Sequence changes in a nanobody against a Methanospirillum DNA-binding protein

The target is a DNA-binding protein from Methanospirillum, and the sequence shown may be one domain of it.

Target sequence, numbered from its first residue: MSAEEESAALIRLGHDDLIAAKILFEKDGPSSIICFHAQQTVEKGLKAVLIRKGTPIRKIHDLVELTELIQDLSLTLPVDGDMVALLNLYAVKARYDDTITDTLSPEEAIEIAKKVIEWSELVTFNH

Starting nanobody, the first baseline, numbered the same way: DVQLQASGGGSVQAGGSLRLSCVASQNLSSNYVLGWYRQVPGSQRERVALILGDETYYAGSVEGRFTISRDNAKNSIYLQMNNLKPEDSAVYYCRALNGNSYWGQGTQVTVSS

Structure prediction before any mutation:
Amino acid sequence: MSAEEESAALIRLGHDDLIAAKILFEKDGPSSIICFHAQQTVEKGLKAVLIRKGTPIRKIHDLVELTELIQDLSLTLPVDGDMVALLNLYAVKARYDDTITDTLSPEEAIEIAKKVIEWSELVTFNH
Amino acid sequence: DVQLQASGGGSVQAGGSLRLSCVASQNLSSNYVLGWYRQVPGSQRERVALILGDETYYAGSVEGRFTISRDNAKNSIYLQMNNLKPEDSAVYYCRALNGNSYWGQGTQVTVSS
């Protein structure tokens, strides 16, 4: 699979995760699962950009590492990269304890994910 | 509103060590991203080290030489910098992020060859 084809597939899968997060939010689903899908949206979006730009990625699933690689390419994220990394912490803690996070709501997590996947689509669209 | 006070900078020869401290005005719970950043005049501020939950992360240029830590009882974040190099010279800033971003005022580190 070419870098372009792999990148496009990740963008599609990222949008599927975003749809899942939005549906769960609309139905008052568990915050931990909503934030997991938001995190997956962001991870897939960032990977799509990195693959499209020829950056070798191994089994990187950590948003801190992915955002650092984006910065190394001198690309500007649509949100603060450390705010993106916070989604990792938020999603992980929400998976184990629904009562714990008081910094990002599921709605805020979805908004970050939407901004990142849309940016990823724009950045990878034109070459 | 969180206020951060950075300290511990100074001048040191290459190969030396410094420990930076950052004291917060209130408790820094586990849901903050805590970090140290540095900036050389004319350049963008760059990430040096982060604490995210129980995980720590380092820029490749400092890995193995720098250690970030925290002491929740003292509302403090530290950066232990060993085997310092001239390219480590910068103003170092601490940060606490929980949806809102709070920055320390910076502390100058100067490493001479």

All structures and binding effects described here are computed, the effects being judged in silico from a model's view of the interface, and none is measured.

1. Arginine in place of Asn31 and glutamine in place of Tyr32, on the target: probable large impairment. The baseline stays. Both positions lie in CDR1, where the binder's Asn31 packs against the target's Thr103 and Tyr32 lightly touches Leu89. The model finds no reliable pose for the variant, so its new contacts cannot be read. Losing the aromatic ring at 32 may contribute, but the two swaps are not separated.

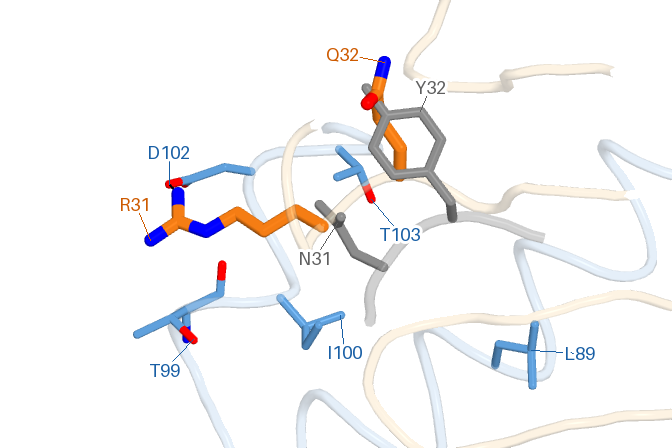
Arginine at binder position 31 and glutamine at 32 (orange) over the old side chains (gray), with target residues including Leu89, Asp102 and Thr103 in blue. The close-ups each come from a single predicted structure, whose polar contacts are dashed; the discussion ignores those that don't recur across predictions.

2. Our model suggests that histidine in place of Asn98 hinders recognition of the target. The swap is not kept. Asn98, in CDR3, makes only light contact with the target's Leu86 and Thr103. With histidine there, the predicted placement becomes uncertain. The bulkier ring may fit poorly, though the contacts alone do not show why.

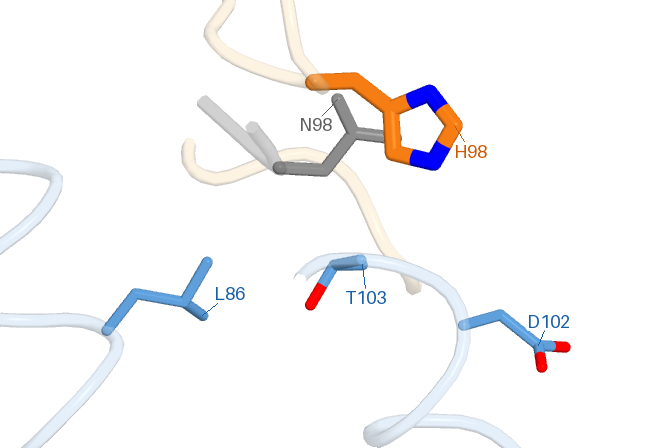
Histidine in place of the binder's Asn98, near target residues Leu86, Asp102 and Thr103.

3. Think of lysine in place of Asn31 together with tryptophan in place of Tyr32 as a predicted downgrade to binding. The baseline is unchanged. As before, Asn31 starts out packed against the target's Thr103 and Tyr32 brushes Leu89. Tryptophan keeps an aromatic group at 32, yet the pose is again unreliable. A long charged chain may suit position 31 less well than the small, neutral asparagine, but this pair cannot prove it.

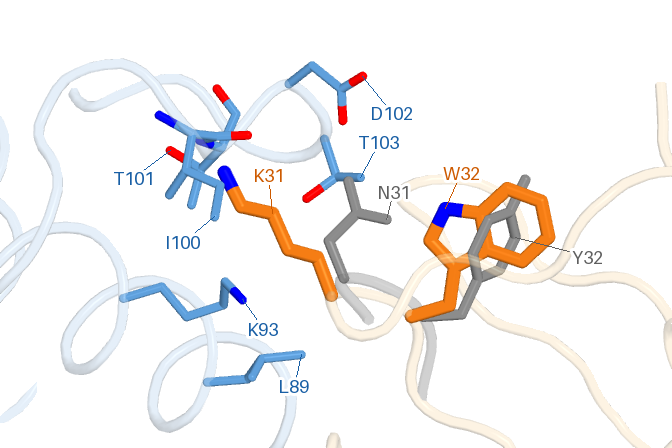
Lysine at binder position 31 and tryptophan at 32, laid onto the earlier design's pose, near target residues Leu89, Lys93 and Asp102.

4. Annotation, glycine in place of Leu52: probably a much worse binder. The swap is dropped. Leu52, in CDR2, packs on the target's Ala85 and Leu89, a nonpolar contact. Glycine has no side chain to replace it, which probably explains much of the loss. The model no longer gives a dependable pose.

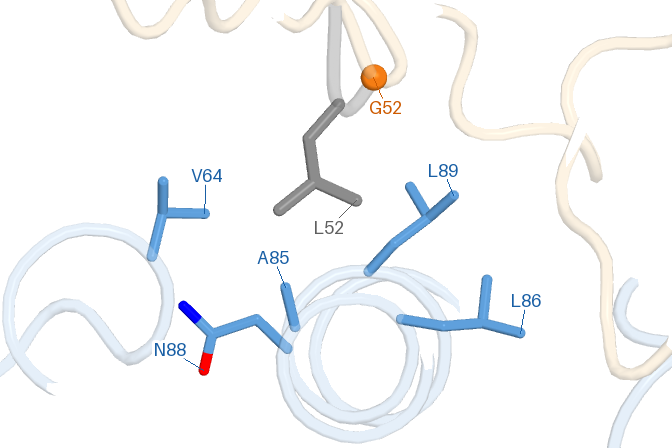
Glycine in place of the binder's Leu52, laid onto the earlier design's pose, near target residues Ala85, Leu86 and Leu89.

5. So here's the deal with the variant carrying phenylalanine in place of Leu50 and arginine in place of Tyr57: it is predicted to bind the target worse. The baseline stands. In CDR2, Leu50 sits lightly against the target's Val64 and Asp82, while Tyr57 hydrogen-bonds to Asp62 and packs on Asp62 and Val64. Arginine could in principle pair with Asp62, but no trustworthy pose shows it doing so. Which swap does the harm is unresolved.

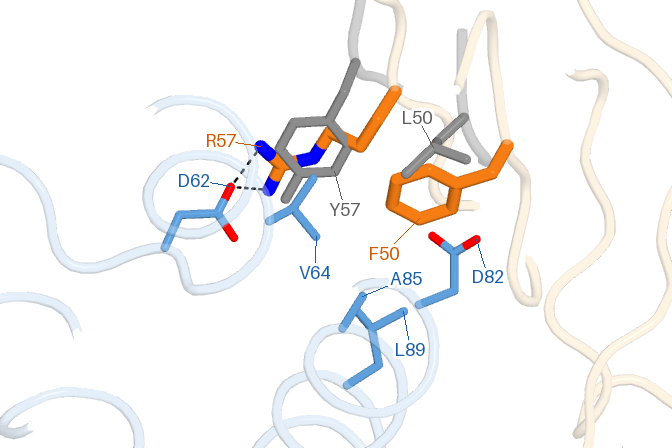
Phenylalanine at binder position 50 and arginine at 57, near target residues Asp62, Val64 and Asp82.

6. Glutamate in place of Gly53, on the target: probable large impairment. The baseline carries on without it. Gly53, in CDR2, just grazes the target's Leu89. Glutamate adds both bulk and charge beside that nonpolar residue, a likely mismatch, and the model cannot place the variant with confidence.

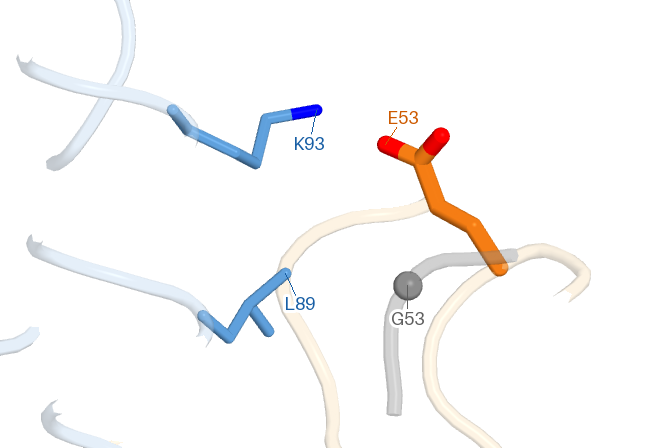
Glutamate in place of the binder's Gly53, laid onto the earlier design's pose, near target residues Leu89 and Lys93.

7. Our model suggests that valine in place of Ser30 with alanine in place of Gly53 enhances recognition of the target. Both swaps enter the baseline. In CDR1, Ser30 gives up a hydrogen bond to the target's Lys93, and Val30 only grazes Leu89. In CDR2, Ala53 lightly touches Leu89 and the target's Arg95. The binder's Leu52 also loses its packing on Ala85. These contacts do not explain the gain, and neither swap can claim it alone.

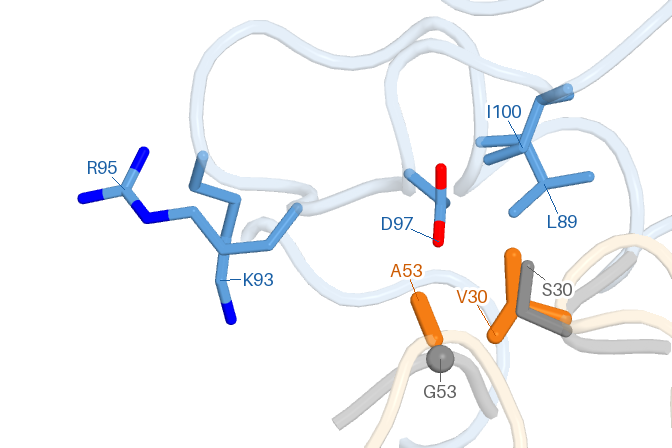
Valine at binder position 30 and alanine at 53, near target residues Leu89, Lys93 and Arg95.

8. Think of lysine in place of Glu55 as a large predicted upgrade to binding. It joins the baseline. Glu55, in CDR2, has no steady contact with the target, whereas Lys55 forms a salt bridge with Asp62. Replacing a negative charge with a positive one near an acidic residue is the likely reason. The gain comes even though the binder's Arg47 loses hydrogen bonds to the backbone of Val64 and to Thr67.

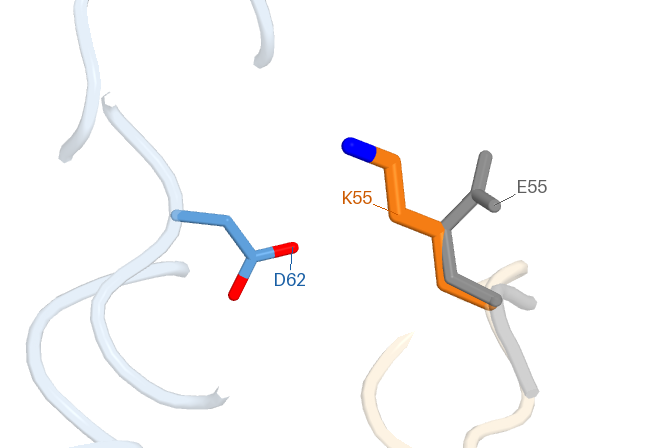
Lysine in place of the binder's Glu55, near the target's Asp62.

9. Annotation, isoleucine in place of Asn31: probably a worse binder. The baseline keeps asparagine. In the current pose Asn31 packs on the target's Leu89 and hydrogen-bonds to the backbone of Thr101; isoleucine holds no steady contact. The neighboring Tyr32 gains packing on Leu89 and Thr99, but the binder's Asn98 loses a hydrogen bond to the backbone of Asp102. Isoleucine's inability to hydrogen-bond through its side chain probably matters here.

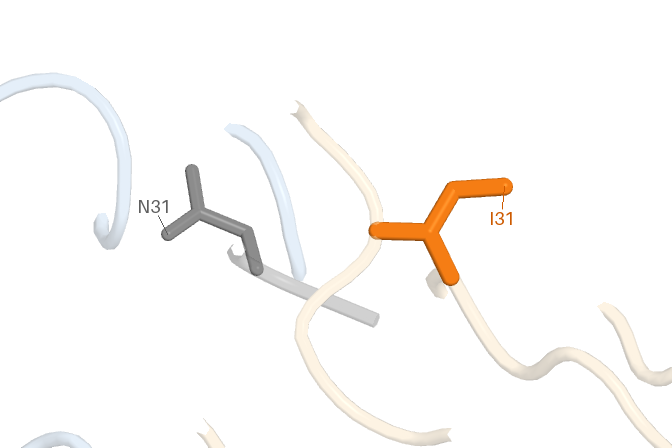
Isoleucine in place of the binder's Asn31, with the old binder laid onto the new pose and no target residue close enough to be drawn.

10. So here's the deal with the variant carrying leucine in place of Val33: it is predicted to bind the target better. The swap is carried forward. In CDR1, Val33 packs on the target's Leu86, while Leu33 packs on Asp82. Elsewhere, Arg47 regains its hydrogen bonds to the Val64 backbone and Thr67, and Leu52 now packs on Leu86. The longer side chain may help the surrounding contacts settle.

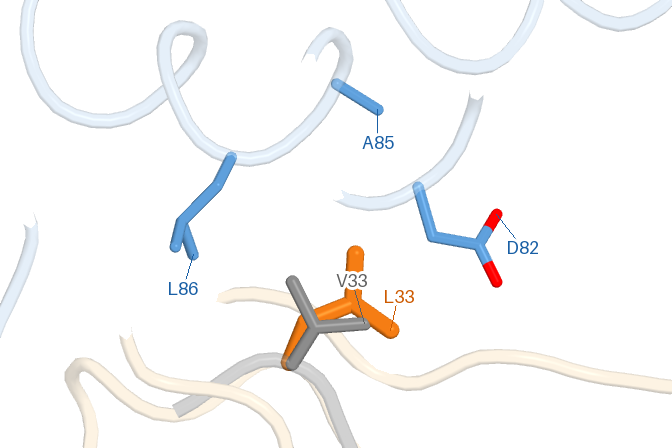
Leucine in place of the binder's Val33, near target residues Asp82, Ala85 and Leu86.

11. Phenylalanine in place of Asn31 and lysine in place of Gly99, on the target: probable impairment. Neither is kept. Phe31 loses the hydrogen bond to the Thr101 backbone and finds no steady contact. In CDR3, Lys99 packs on the target's Asp102, but Asn98 loses its hydrogen bond to that same residue, and Leu52 loses Leu86. Tyr32 and Arg95 of the binder gain some packing. The lost polar contacts probably outweigh these gains.

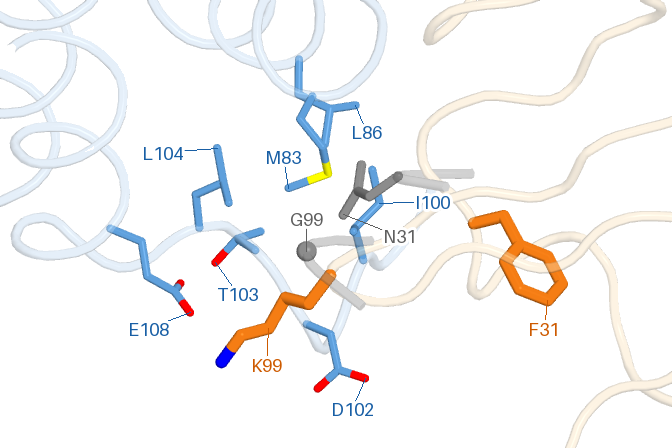
Phenylalanine at binder position 31 and lysine at 99, near target residues Leu86, Asp102 and Glu108.

12. Our model suggests that tyrosine in place of Asn98 strongly hinders recognition of the target. The baseline holds. Asn98 hydrogen-bonds to the target's Asp102; Tyr98 packs on Asp102 and Thr103 instead. Several binder residues gain packing, but Asn31 loses its bond to the Thr101 backbone and Tyr32 its packing on Asp102. The larger ring probably disturbs its neighbors, so more packing does not mean a better prediction.

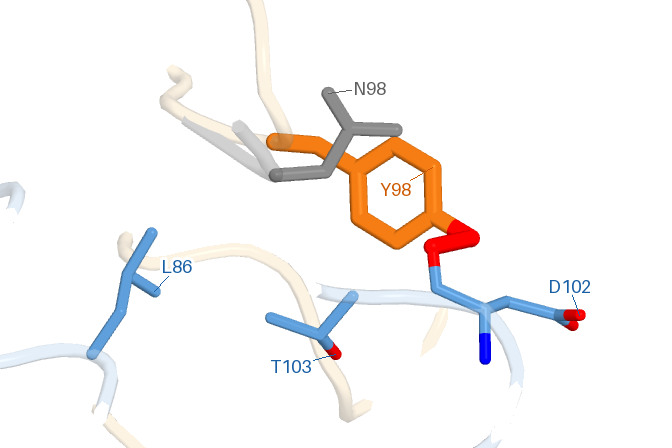
Tyrosine in place of the binder's Asn98, near target residues Leu86, Asp102 and Thr103.

13. Think of aspartate in place of Ser29 with valine in place of Leu52 as a predicted downgrade to binding. The baseline remains. Ser29, in CDR1, lightly touches the target's Thr101 and Asp102, and Asp29 has no steady contact. Leu52 packs on Leu86, Asn88 and Leu89, while the shorter Val52 keeps only Leu89. Arg47 also loses its hydrogen bonds to the Val64 backbone and Thr67. Reduced nonpolar reach is a plausible cause, but the swaps are not separated.

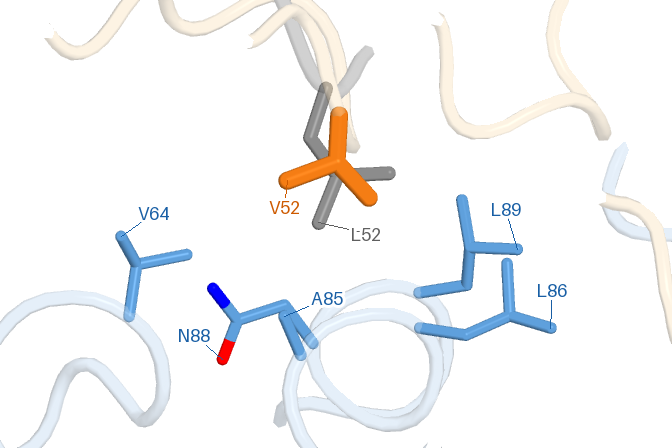
Valine in place of the binder's Leu52, near target residues Leu86, Asn88 and Leu89.

14. Annotation, isoleucine in place of Leu97 and aspartate in place of Gly99: probably a worse binder. Both are left out. In CDR3, Leu97 packs on the target's Asp82 and Met83, and Ile97 keeps only Asp82. Asp99 makes light contacts that include Glu108, an unfavorable pairing of like charges. Asn98 also loses its hydrogen bond to Asp102. The shares of the two swaps remain unknown.

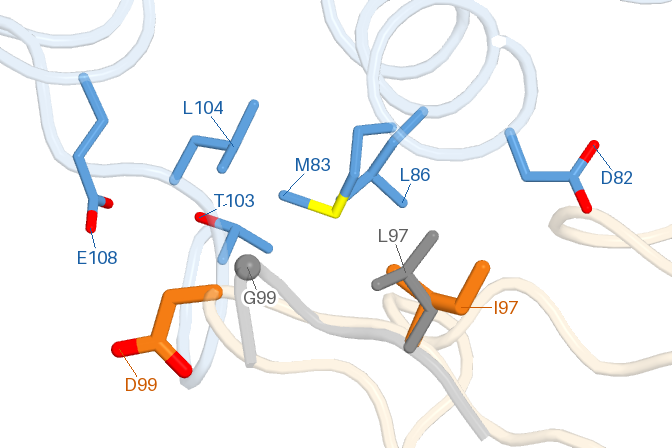
Isoleucine at binder position 97 and aspartate at 99, near target residues Asp82, Met83 and Glu108.

15. So here's the deal with the variant carrying tyrosine in place of Ser29 and histidine in place of Arg95: it is predicted to bind the target much worse. The baseline is untouched. In CDR3, Arg95 forms salt bridges with the target's Asp80 and Asp82, while His95 only skims Asp82. Tyr29 gains no steady contact. Loss of a firm positive charge facing two acids is the likeliest reason, though the swaps come as a pair.

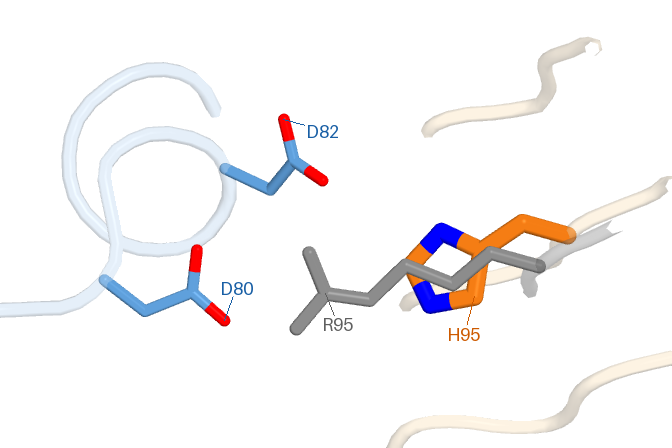
Histidine in place of the binder's Arg95, near target residues Asp80 and Asp82.

16. Asparagine in place of Tyr32 and phenylalanine in place of Asn98, on the target: probable large impairment. Neither swap is retained. Tyr32 packs on the target's Asp102, and Asn32 holds nothing steadily. Phe98 trades a hydrogen bond to Asp102 for glancing contact, and Asn31 loses the Thr101 backbone. The pair probably fails by removing polar and aromatic contacts around Asp102 together.

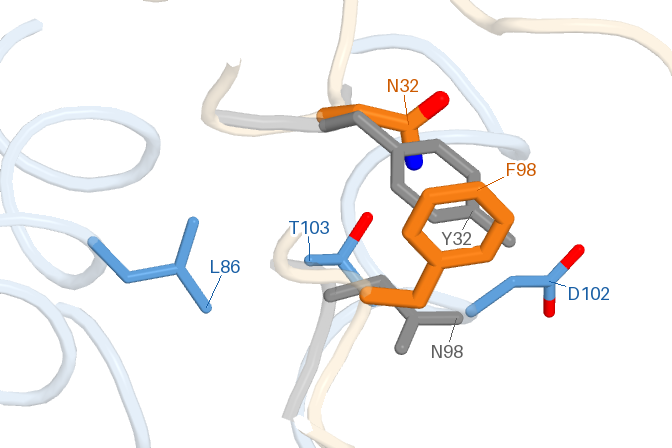
Asparagine at binder position 32 and phenylalanine at 98, near target residues Leu86, Asp102 and Thr103.

17. Our model suggests that serine in place of Val30 with proline in place of Gly99 hinders recognition of the target. The baseline keeps valine and glycine. Neither Val30 nor Ser30 has a steady contact here. Pro99 packs on the target's Met83 and Leu104, but Asn98 loses its hydrogen bond to Asp102 and Tyr32 its packing there. Proline's rigidity may disturb the loop, though serine's share is unknown.

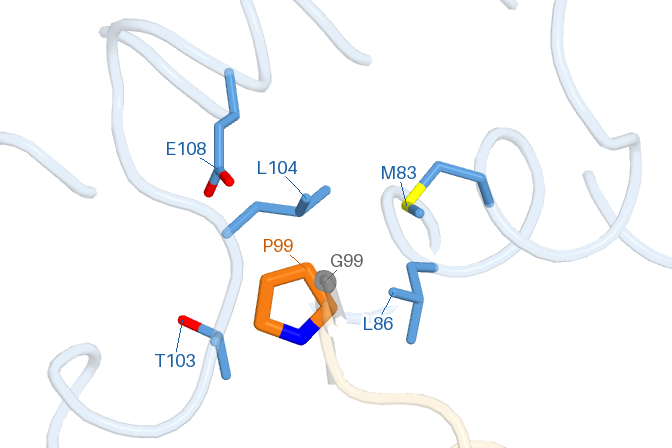
Proline in place of the binder's Gly99, near target residues Met83, Leu104 and Glu108.

18. Think of alanine in place of Leu50 with phenylalanine in place of Tyr57 as a large predicted downgrade to binding. The baseline stays put. Leu50 packs on the target's Val64, which Ala50 merely grazes. Phe57 still packs on Asp62 and Val64, and adds Glu65, but lacks the hydroxyl needed for the hydrogen bond to Asp62. Both losses probably count, in unknown proportion.

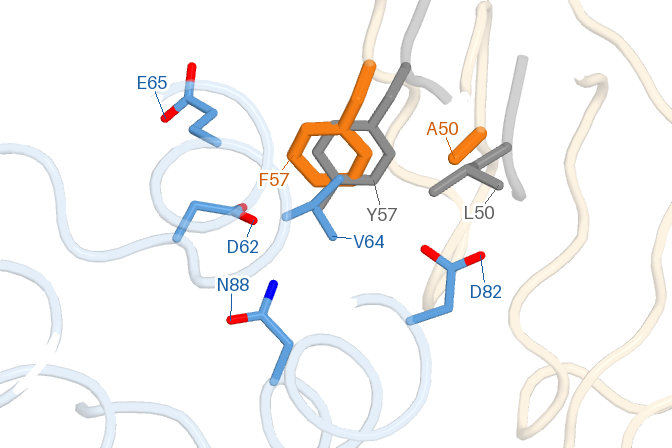
Alanine at binder position 50 and phenylalanine at 57, near target residues Asp62, Val64 and Glu65.

19. Annotation, aspartate in place of Leu50 and threonine in place of Tyr57: probably a much worse binder. The baseline is not altered. Aspartate puts a negative charge where leucine packs on Val64, close to the target's acids, and threonine lacks tyrosine's ring. Either could hurt, and the model offers no pose firm enough to tell.

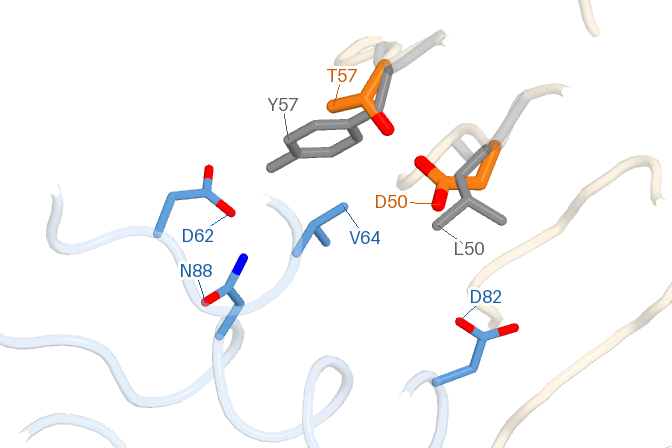
Aspartate at binder position 50 and threonine at 57, laid onto the earlier design's pose, near target residues Asp62, Val64 and Asp82.

The best design overall is the baseline set at step 10. It carries valine at 30, leucine at 33, alanine at 53 and lysine at 55, and is predicted to bind far better than the starting nanobody.

Final nanobody: DVQLQASGGGSVQAGGSLRLSCVASQNLSVNYLLGWYRQVPGSQRERVALILADKTYYAGSVEGRFTISRDNAKNSIYLQMNNLKPEDSAVYYCRALNGNSYWGQGTQVTVSS

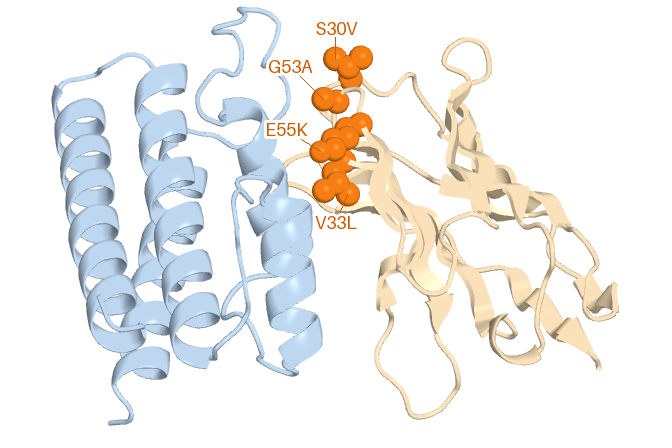
The whole final complex, with the target pale blue, the binder pale orange and the side chains that differ from the start as orange spheres.

What this target wants from a binder, as far as the predictions go, is positive charge facing its acidic residues, with nonpolar side chains between. Lys55 meets Asp62, and its swap, tried alone, gives the clearest gain. Arg95 meets Asp80 and Asp82, and histidine looks like a poor substitute, though it was tested alongside another swap. Arg47 and Tyr37 also engage Asp82 but are never varied, so their importance is inferred from contacts only.

The nonpolar positions favor leucine. At 52 it covers Leu86 and Leu89, and glycine alone is strongly disfavored; at 33 it is preferred to valine. Leucine at 50 and 97 also looks suitable, on evidence from paired swaps. Tyr57 combines a ring with a hydrogen bond to Asp62, and no tested replacement does well, although position 50 changes each time.

Near Thr101 and Asp102, the predictions favor small, polar asparagine at 31 and 98. Isoleucine at 31, and histidine or tyrosine at 98, are each disfavored alone. Tyr32 seems worth keeping, and so does Gly99, but both are tested only in pairs. Glutamate at 53 is best avoided, while alanine is tolerated there alongside Val30. Above all, the predictions advise against adding acid near the target's acids, and against trading a specific polar contact for bulk.